Client: How does a binder cover a surface rich in aromatic and aliphatic side chains while accommodating the hydroxyls and positive charges among them? My target is GDP-mannose-dependent alpha-(1-6)-phosphatidylinositol monomannoside mannosyltransferase from Hyphomicrobiales, and the binder is a 66-residue minibinder.

Target: MKVAVVHDWLPVFSGAEQVLSAIMQSTGPSDLYTLFNFLNDSDLEKIGAREIFTSYLDRLPFRENYYRYTFPFCPSAIESFDLAEYDLVLSSSAAFAKGVIVHPHQRHIAYVHTAVRYAWDQTFEYMRRTSMSKLPFGPILRQSLHKLRIWDYRSAQGADVLLANSSVVQRRIEQIYGRRSYVLHPPVDVDSFPMQAEKDDYYVCASRLVPYKRFDLVVDAFKDMPNRKLIVCGDGPELNRLKERAGPNVSFAGHLPRAELIKTISEAKAFIFPAYEDFGIVMAEALSSGTPVIAYTRGGAQDIVVPHGERDATGVLFPTQTAKAIVDAVDTFESAHCAFSPEACHARANLFASHNFNRKLDQFIASTMDKNFSRDDLMTVE

Starting design: HSAREIMRDAYEETKDMDNFDEVLDYMEEVLIENFGFDPEEDADDLRDAAGFFYYWVQFLFRPERQ

Here is the predicted structure of the unmutated complex.
């Protein structure tokens, strides 16, 4: 079986590229097609591709820091990959990779990291601004945005099987594309987060400090809980605003080295995740450390957290992104006493371990490549 | 001169530049002089418009045969 793997772009080695690396473990060293490759040799070795092919856009000058200006051309660039020699095409897609052209005798599995809207929102919004209409290709650009919406819909129809990284993405695929998809949670490095049964008297949140993470809500909530301690880990554009809002019970640890971050999360009473996010690997990492999670219910927490009131609960879900809801959730957590055992949290996190990702992916590949495969048949994996 | 000729000239003038800030400065001037961009009214958009203009010009005129 000859396999091609297709991935949108390689700007840095981050969460999507960790999934790409795990995909390569299931396929073995396979040819990788990607729009751009900016990785150094060390990071490329982590992926484990047989050979890497890039698009004609990867020849453009200055692309490494400015490739966002080429996004109007990315649909045609992704379609330009000649994949005819492969039996299986496995796309790892945030925006474009699922849109590759395959022949009727080939099989195509698409792993969807997010719905295209969230990967594009800033670029699309910027391209729709009035001043862009002054460009000499302005009318073509507006028509291209319309065509891109049509292209995006088509790009989700070609794959024989769609895998969603979470229940959130699965619902978006159904709503936007009208397609069935199967949830395959991203691989989590649970071994780097060993269980810590001994907890200190503080709460923690950790991420890059950007507005959509909503750490403003956590900081505000802890003003109303002056006797409870919060440690905020991370750096980013919101740091100074958060410091100005915070009460004296909130500490800002900044960017911590990985080992120190792991220790801080593992010793916390609970990890607070206020964001609306597709999966949120850090929640599973906190659970692996034996740290219960207090999270917004509408994001990836639906898949990760076993809520209070259920057997072997691993945390508390709150229904709205408000400081009040976070206070109420912390109160619920405190009232439950020992209901959230480190052992239950660690066991839950093991469901997302990398070997489970690969075992399930292997089953999806085997089912899709079966001679009796039909898109209309419901697949089950375990 | 036609928009196509202006874009071709912009390609030829910038194709050998090795500093992108200089490229964008040049492209901003082309947009101001030829396509009705106002350096004050369009100040927030002008740099990004120059970036999109540069790559559009590259796509149209760069000899990329495979």
């Amino acid at each position: 079986m000859k396999v091609a793997v297709v991935h949108d772009w390689l700007p840095v080695f981050s969460g999507a590229e960790q999934v790409l690396s795990a995909i390569m473990q299931s396929t073995g060293p396979s040819d990788l097609y990607t729009l751009f490759n900016f990785l150094n040799d060390s990071d490329l070795e982590k992926i484990g591709a047989r050979e890497i092919f890039t698009s004609y856009l990867d020849r453009l000058p200055f692309r490494e820091n400015y490739y966002r200006y080429t996004f109007p051309f990315c649909p045609s660039a992704i379609e330009s990959f000649d994949l005819a020699e492969y039996d299986l095409v496995l796309s790892s897609s945030a925006a474009f990779a699922k849109g590759v052209i395959v022949h009727p005798h080939q099989r195509h599995i698409a792993y969807v990291h997010t719905a295209v809207r969230y990967a594009w929102d800033q670029t699309f919004e910027y391209m729709r601004r009035t001043s862009m209409s002054k460009l000499p290709f302005g009318p073509i650009l507006r028509q291209s945005l319309h065509k891109l919406r049509i292209w995006d819909y088509r790009s989700a129809q070609g794959a024989d099987v769609l895998l969603a990284n979470s229940s959130v993405v699965q619902r978006r695929i159904e709503q936007i594309y009208g397609r069935r998809s199967y949830v395959l949670h991203p691989p989590v490095d649970v071994d780097s987060f060993p269980m810590q049964a001994e907890k200190d008297d503080y709460y923690v949140c950790a991420s890059r400090l950007v507005p959509y993470k909503r750490f403003d809500l956590v900081v505000d909530a802890f003003k109303d809980m002056p006797n409870r301690k919060l440690i905020v880990c991370g750096d980013g554009p919101e740091l100074n605003r958060l410091k100005e809002r915070a009460g004296p019970n909130v500490s800002f640890a900044g960017h911590l080295p990985r080992a120190e971050l792991i220790k801080t999360i593992s010793e916390a009473k609970a990890f607070i995740f206020p964001a609306y996010e597709d999966f949120g690997i850090v929640m599973a990492e906190a659970l692996s450390s034996g740290t219960p999670v207090i999270a917004y219910t509408r994001g990836g927490a639906q898949d990760i957290v076993v809520p209070h009131g259920e057997r072997d609960a691993t945390g508390v879900l709150f229904p709205t992104q408000t400081a009040k809801a976070i206070v109420d959730a912390v109160d619920t957590f405190e009232s439950a006493h020992c209901a959230f055992s480190p052992e239950a949290c660690h066991a839950r996190a093991n469901l997302f371990a990398s070997h489970n990702f690969n075992r399930k992916l292997d089953q999806f590949i085997a089912s899709t490549m079966d001679k009796n495969f039909s898109r209309d048949d419901l697949m089950t994996v375990e | 001169h036609s928009a196509r000729e202006i874009m071709r000239d912009a390609y030829e003038e910038t194709k050998d530049m090795d500093n992108f800030d200089e490229v964008l400065d040049y492209m901003e001037e082309v947009l101001i002089e030829n396509f009705g961009f106002d350096p004050e009214e369009d100040a927030d958009d002008l740099r990004d418009a120059a970036g999109f203009f540069y790559y559009w010009v590259q796509f149209l005129f760069r000899p990329e045969r495979q």

Consultant: We can compare a ranked series of mutants, each built on the best design so far. All structures and binding outcomes here are computed, not measured.

Client: Take D48I, in the binder's third helix. What does the aspartate do, and what happens without it?

Consultant: It forms a salt bridge with target R68, and lies against and hydrogen-bonds to target Y69 and Y126. With isoleucine, predicted binding is essentially unchanged. I48 touches target Y126 and M132, while binder D42 loses its hydrogen bond to target S131. Nonpolar contact may offset the lost polar bonds. D48 stays.

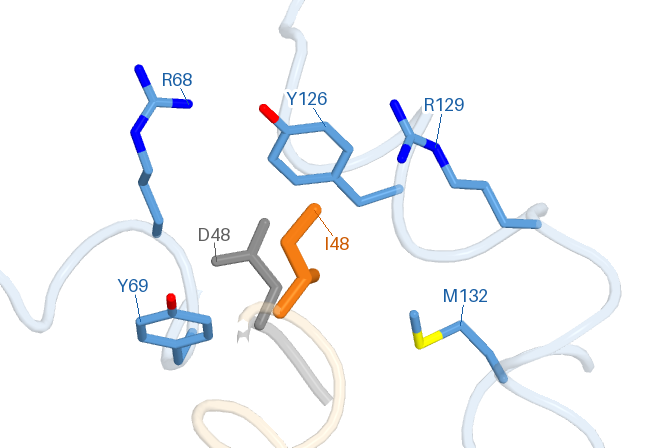
D48I, with the old side chain in gray, the new one in orange, and target R68, Y69, Y126, R129 and M132 in blue. Here and below, any dashes link polar atoms that lie close in one sampled model; some don't hold up in repeat predictions, and the text doesn't count them.

Client: What about F35L, in a binder loop?

Consultant: F35 rests on target P136. Predicted affinity holds steady, so the change is not kept. Leucine reaches the same proline, which suggests that this contact does not require an aromatic ring.

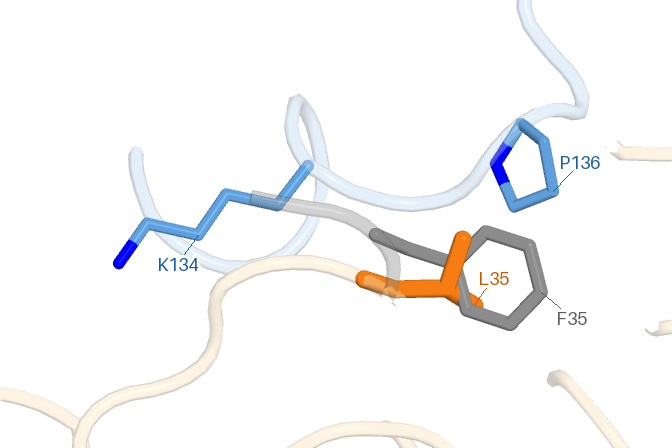
F35L beside target K134 and P136.

Client: How does Y55I fare in the third helix?

Consultant: The tyrosine contacts target L60, Y69 and T70 and hydrogen-bonds to the target backbone at P61, F62 and R63. Predicted binding is improved, and this mutant becomes the best design so far. I55 sits against target Y66 and Y69, while binder V23 and Y54 lose contact with target F62. A compact, branched side chain may fit those tyrosine rings well enough to outweigh the lost hydrogen bonds, whose partners must shed water before they can pair.

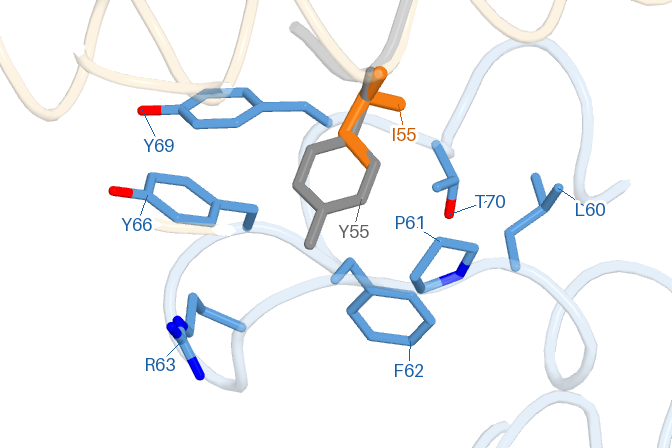
Y55I among target L60, P61, F62, R63, Y66, Y69 and T70.

Client: With I55 in place, what does R65Y do?

Consultant: R65, in the binder's C-terminal loop, only grazes target R59. The predicted effect is neutral, and arginine stays. The tyrosine touches target L60 and hydrogen-bonds to the backbone of target Y56, but these contacts do not explain why there is no gain.

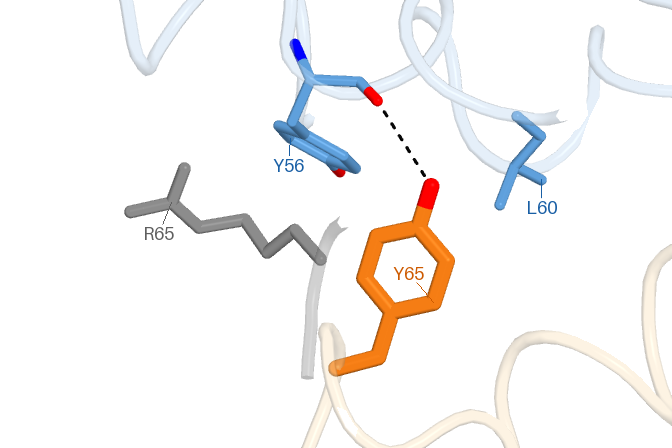
R65Y near target Y56 and L60, with the old binder laid onto the new pose.

Client: And G51I, back in the third helix?

Consultant: The glycine scarcely reaches target Y66. Predicted affinity increases greatly, and I51 joins I55 in the best design so far. The new side chain lies against target Y66 and Y69. It probably fills space that glycine leaves empty and shields the rings from water. Replacing a flexible glycine may also steady the helix.

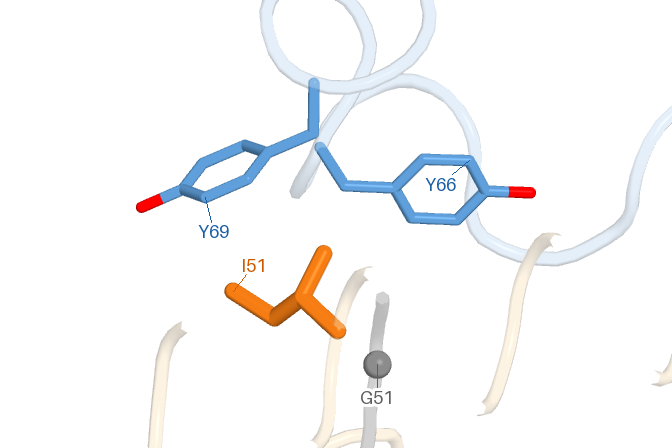
G51I beside target Y66 and Y69.

Client: What happens with R62Y, in the binder's C-terminal loop?

Consultant: R62 leans on target P61. This mutant leaves predicted binding about the same and is set aside. Tyrosine keeps the proline contact and adds target L60, so touching more of the target is not automatically an advantage.

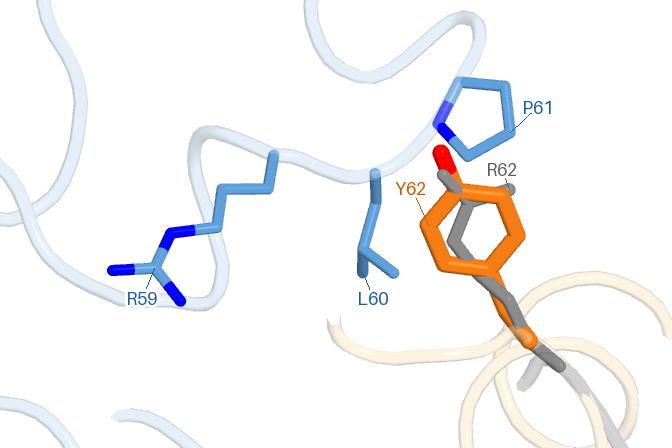
R62Y near target R59, L60 and P61.

Client: How about D48L?

Consultant: In the best design so far, binder D48 contacts and hydrogen-bonds to target Y69 and Y126. Predicted affinity hardly moves. Leucine meets target Y69 and M132; binder I55 gains target T70, but binder I51 loses target Y66. As with isoleucine here, the exchange of polar for nonpolar contact seems to come out even. D48 remains.

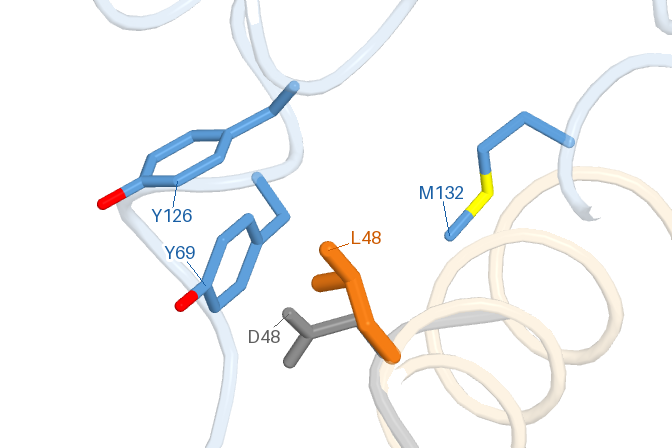
D48L with target Y69, Y126 and M132.

Client: What does R62M give?

Consultant: It replaces the arginine resting on target P61, and predicted binding is unchanged. Methionine touches that same proline, suggesting that the contact relies on the nonpolar part of the side chain more than on charge. The binder keeps R62.

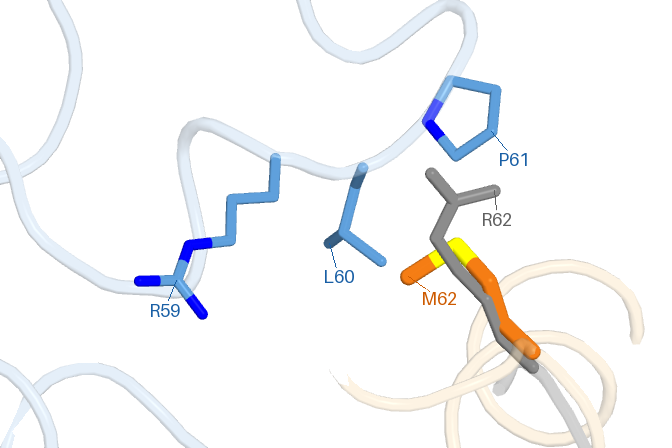
R62M near target R59, L60 and P61.

Client: And A49S, in the third helix?

Consultant: The alanine touches target M132. There is no appreciable predicted effect, so it stays. Serine hydrogen-bonds to target Y126, but binder D48 loses its own bond to that tyrosine, and binder D42 loses its bond to target S131. The hydroxyl appears to rearrange the polar network without adding to it.

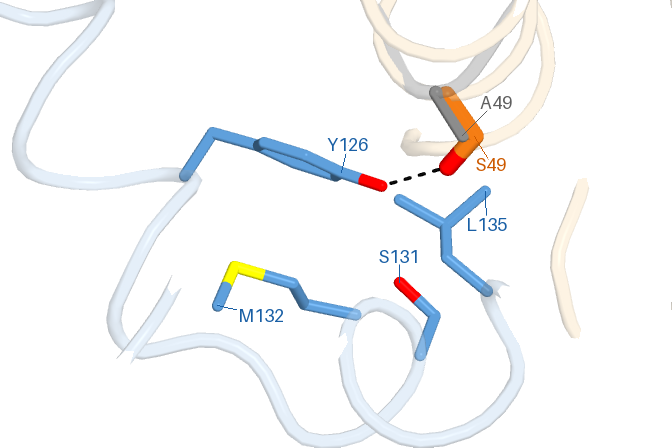
A49S among target Y126, S131, M132 and L135.

Client: What about M7F, in the first helix?

Consultant: M7 lies against target P136. Predicted binding is reduced, and methionine is retained. Phenylalanine reaches target P136 and F137, and some contacts appear elsewhere. However, the hydrogen bonds from binder D42 to target S131 and from binder D48 to target Y126 disappear, as does the contact of binder F52 with target M127. A49S loses the same hydrogen bonds without penalty, so they alone are an unlikely explanation. The rigid ring may simply fit less comfortably than flexible methionine.

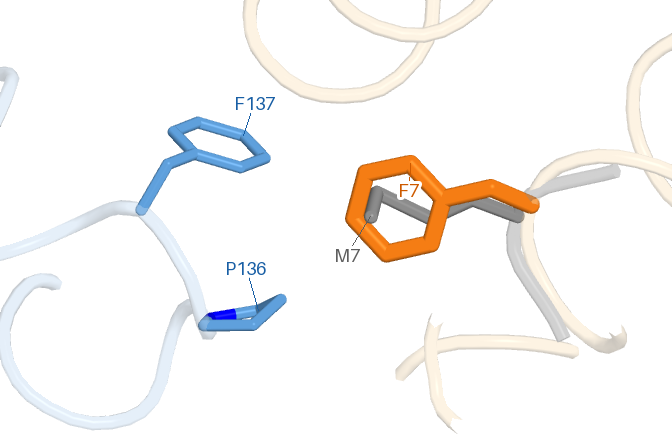
M7F beside target P136 and F137.

Client: How does R65F compare with the best design so far?

Consultant: There, binder R65 makes a backbone hydrogen bond with target R59. The predicted effect is positive, and F65 is carried forward with I51 and I55. Its ring settles against target Y56, R59 and L60, and binder Q58 also gains contact with target L60. Covering this largely nonpolar patch probably helps. Tyrosine's neutral result could reflect a hydroxyl that favors another ring placement, but that mutant also lacks I51, so the comparison does not isolate the hydroxyl.

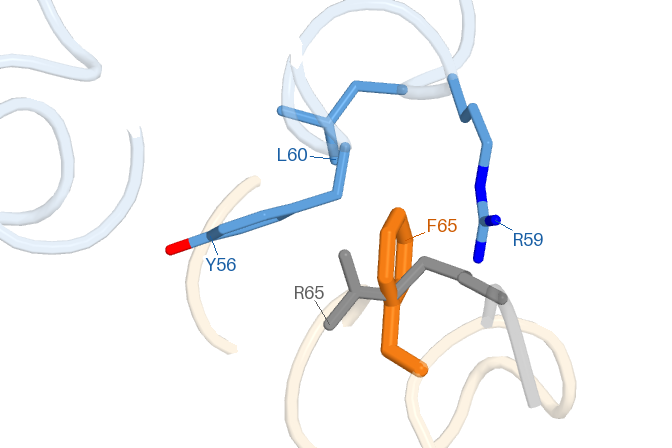
R65F with target Y56, R59 and L60.

Client: What does M17L do in the loop after the first helix?

Consultant: M17 makes only glancing contact with target F62. Predicted affinity stays level, and the change is dropped. Leucine is just as peripheral, so it probably has little chance to contribute.

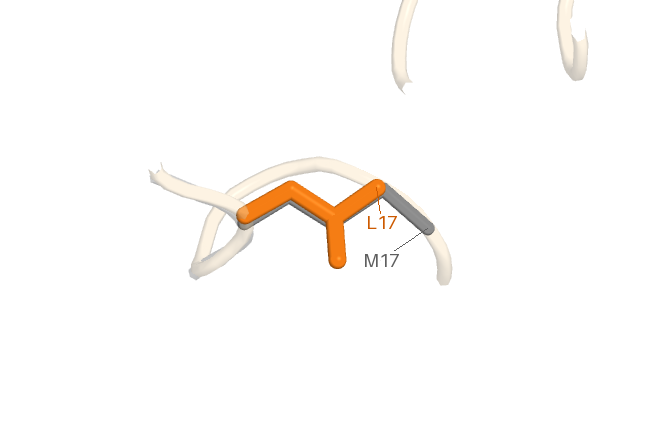
M17L, with no target residue close enough to be drawn.

Client: And R62W?

Consultant: Binder R62 still contacts target P61. With tryptophan, predicted affinity decreases, so arginine stays. The indole spans target R59, L60 and P61, and binder E64 gains a salt bridge to target R59. Yet binder F59 loses target L60, and binder F65 loses target R59. Since tyrosine and methionine are tolerated, though in designs without F65, the larger ring may be competing with its neighbors for the same surface.

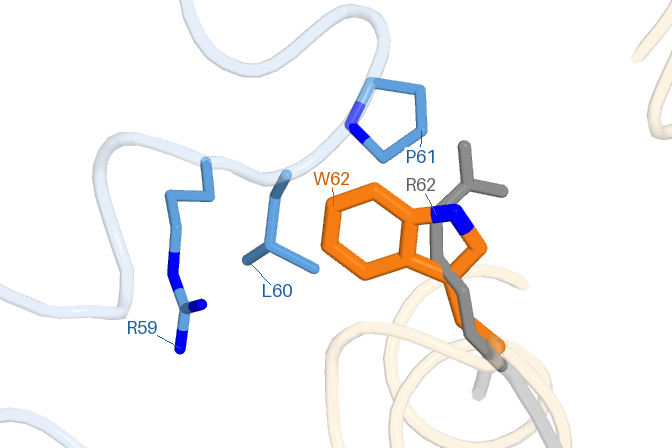
R62W near target R59, L60 and P61.

Client: What about L31I, in the second helix?

Consultant: L31 sits against target L135. Predicted binding is effectively unchanged, and leucine is kept. Isoleucine only brushes that target residue, while binder A49 gains contact with it, which may compensate.

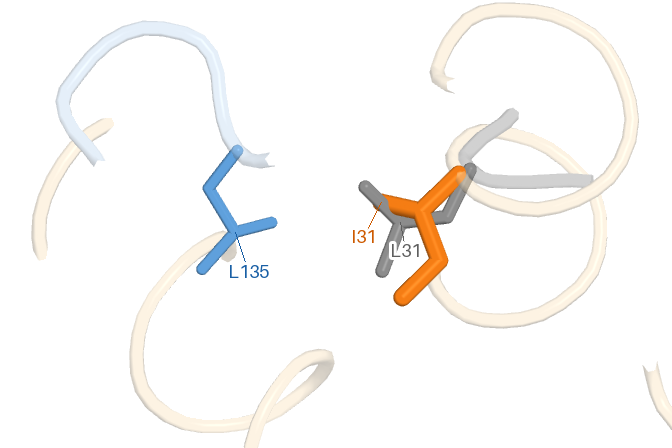
L31I beside target L135.

Client: Which design ranks best overall?

Consultant: The one combining G51I, Y55I and R65F. Its predicted binding is greatly improved over the start, and its interface is modelled with confidence.

Final design: HSAREIMRDAYEETKDMDNFDEVLDYMEEVLIENFGFDPEEDADDLRDAAIFFYIWVQFLFRPEFQ

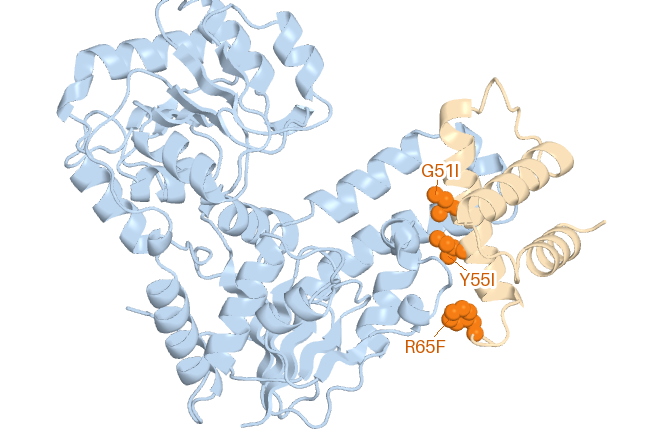
The final complex, with the target in pale blue, the binder in pale orange, and the side chains from G51I, Y55I and R65F as orange spheres.

Client: So what does this target want from a binder?

Consultant: The predictions favor a hydrophobic face on the binder's third helix. Isoleucines at 51 and 55 cover target Y66 and Y69, with the largest gain coming at 51. Binder F52, F53, W56 and F59 spread aromatic rings over a surface that includes target F73 and F137, although no mutant tests those positions. At binder position 65, phenylalanine is favored against target Y56, R59 and L60.

Around that core, binder D42 and D45, also untested, pair with target K134 and R129. Binder position 48 accepts aspartate, isoleucine or leucine, and the modest changes at 17, 31, 35 and 49 make little predicted difference. The predictions argue against glycine at 51, tyrosine at 55, phenylalanine at 7 and tryptophan at 62. They favor added bulk where the binder hardly reaches a nonpolar patch, as at 51, and caution where it could displace a neighbor's contacts.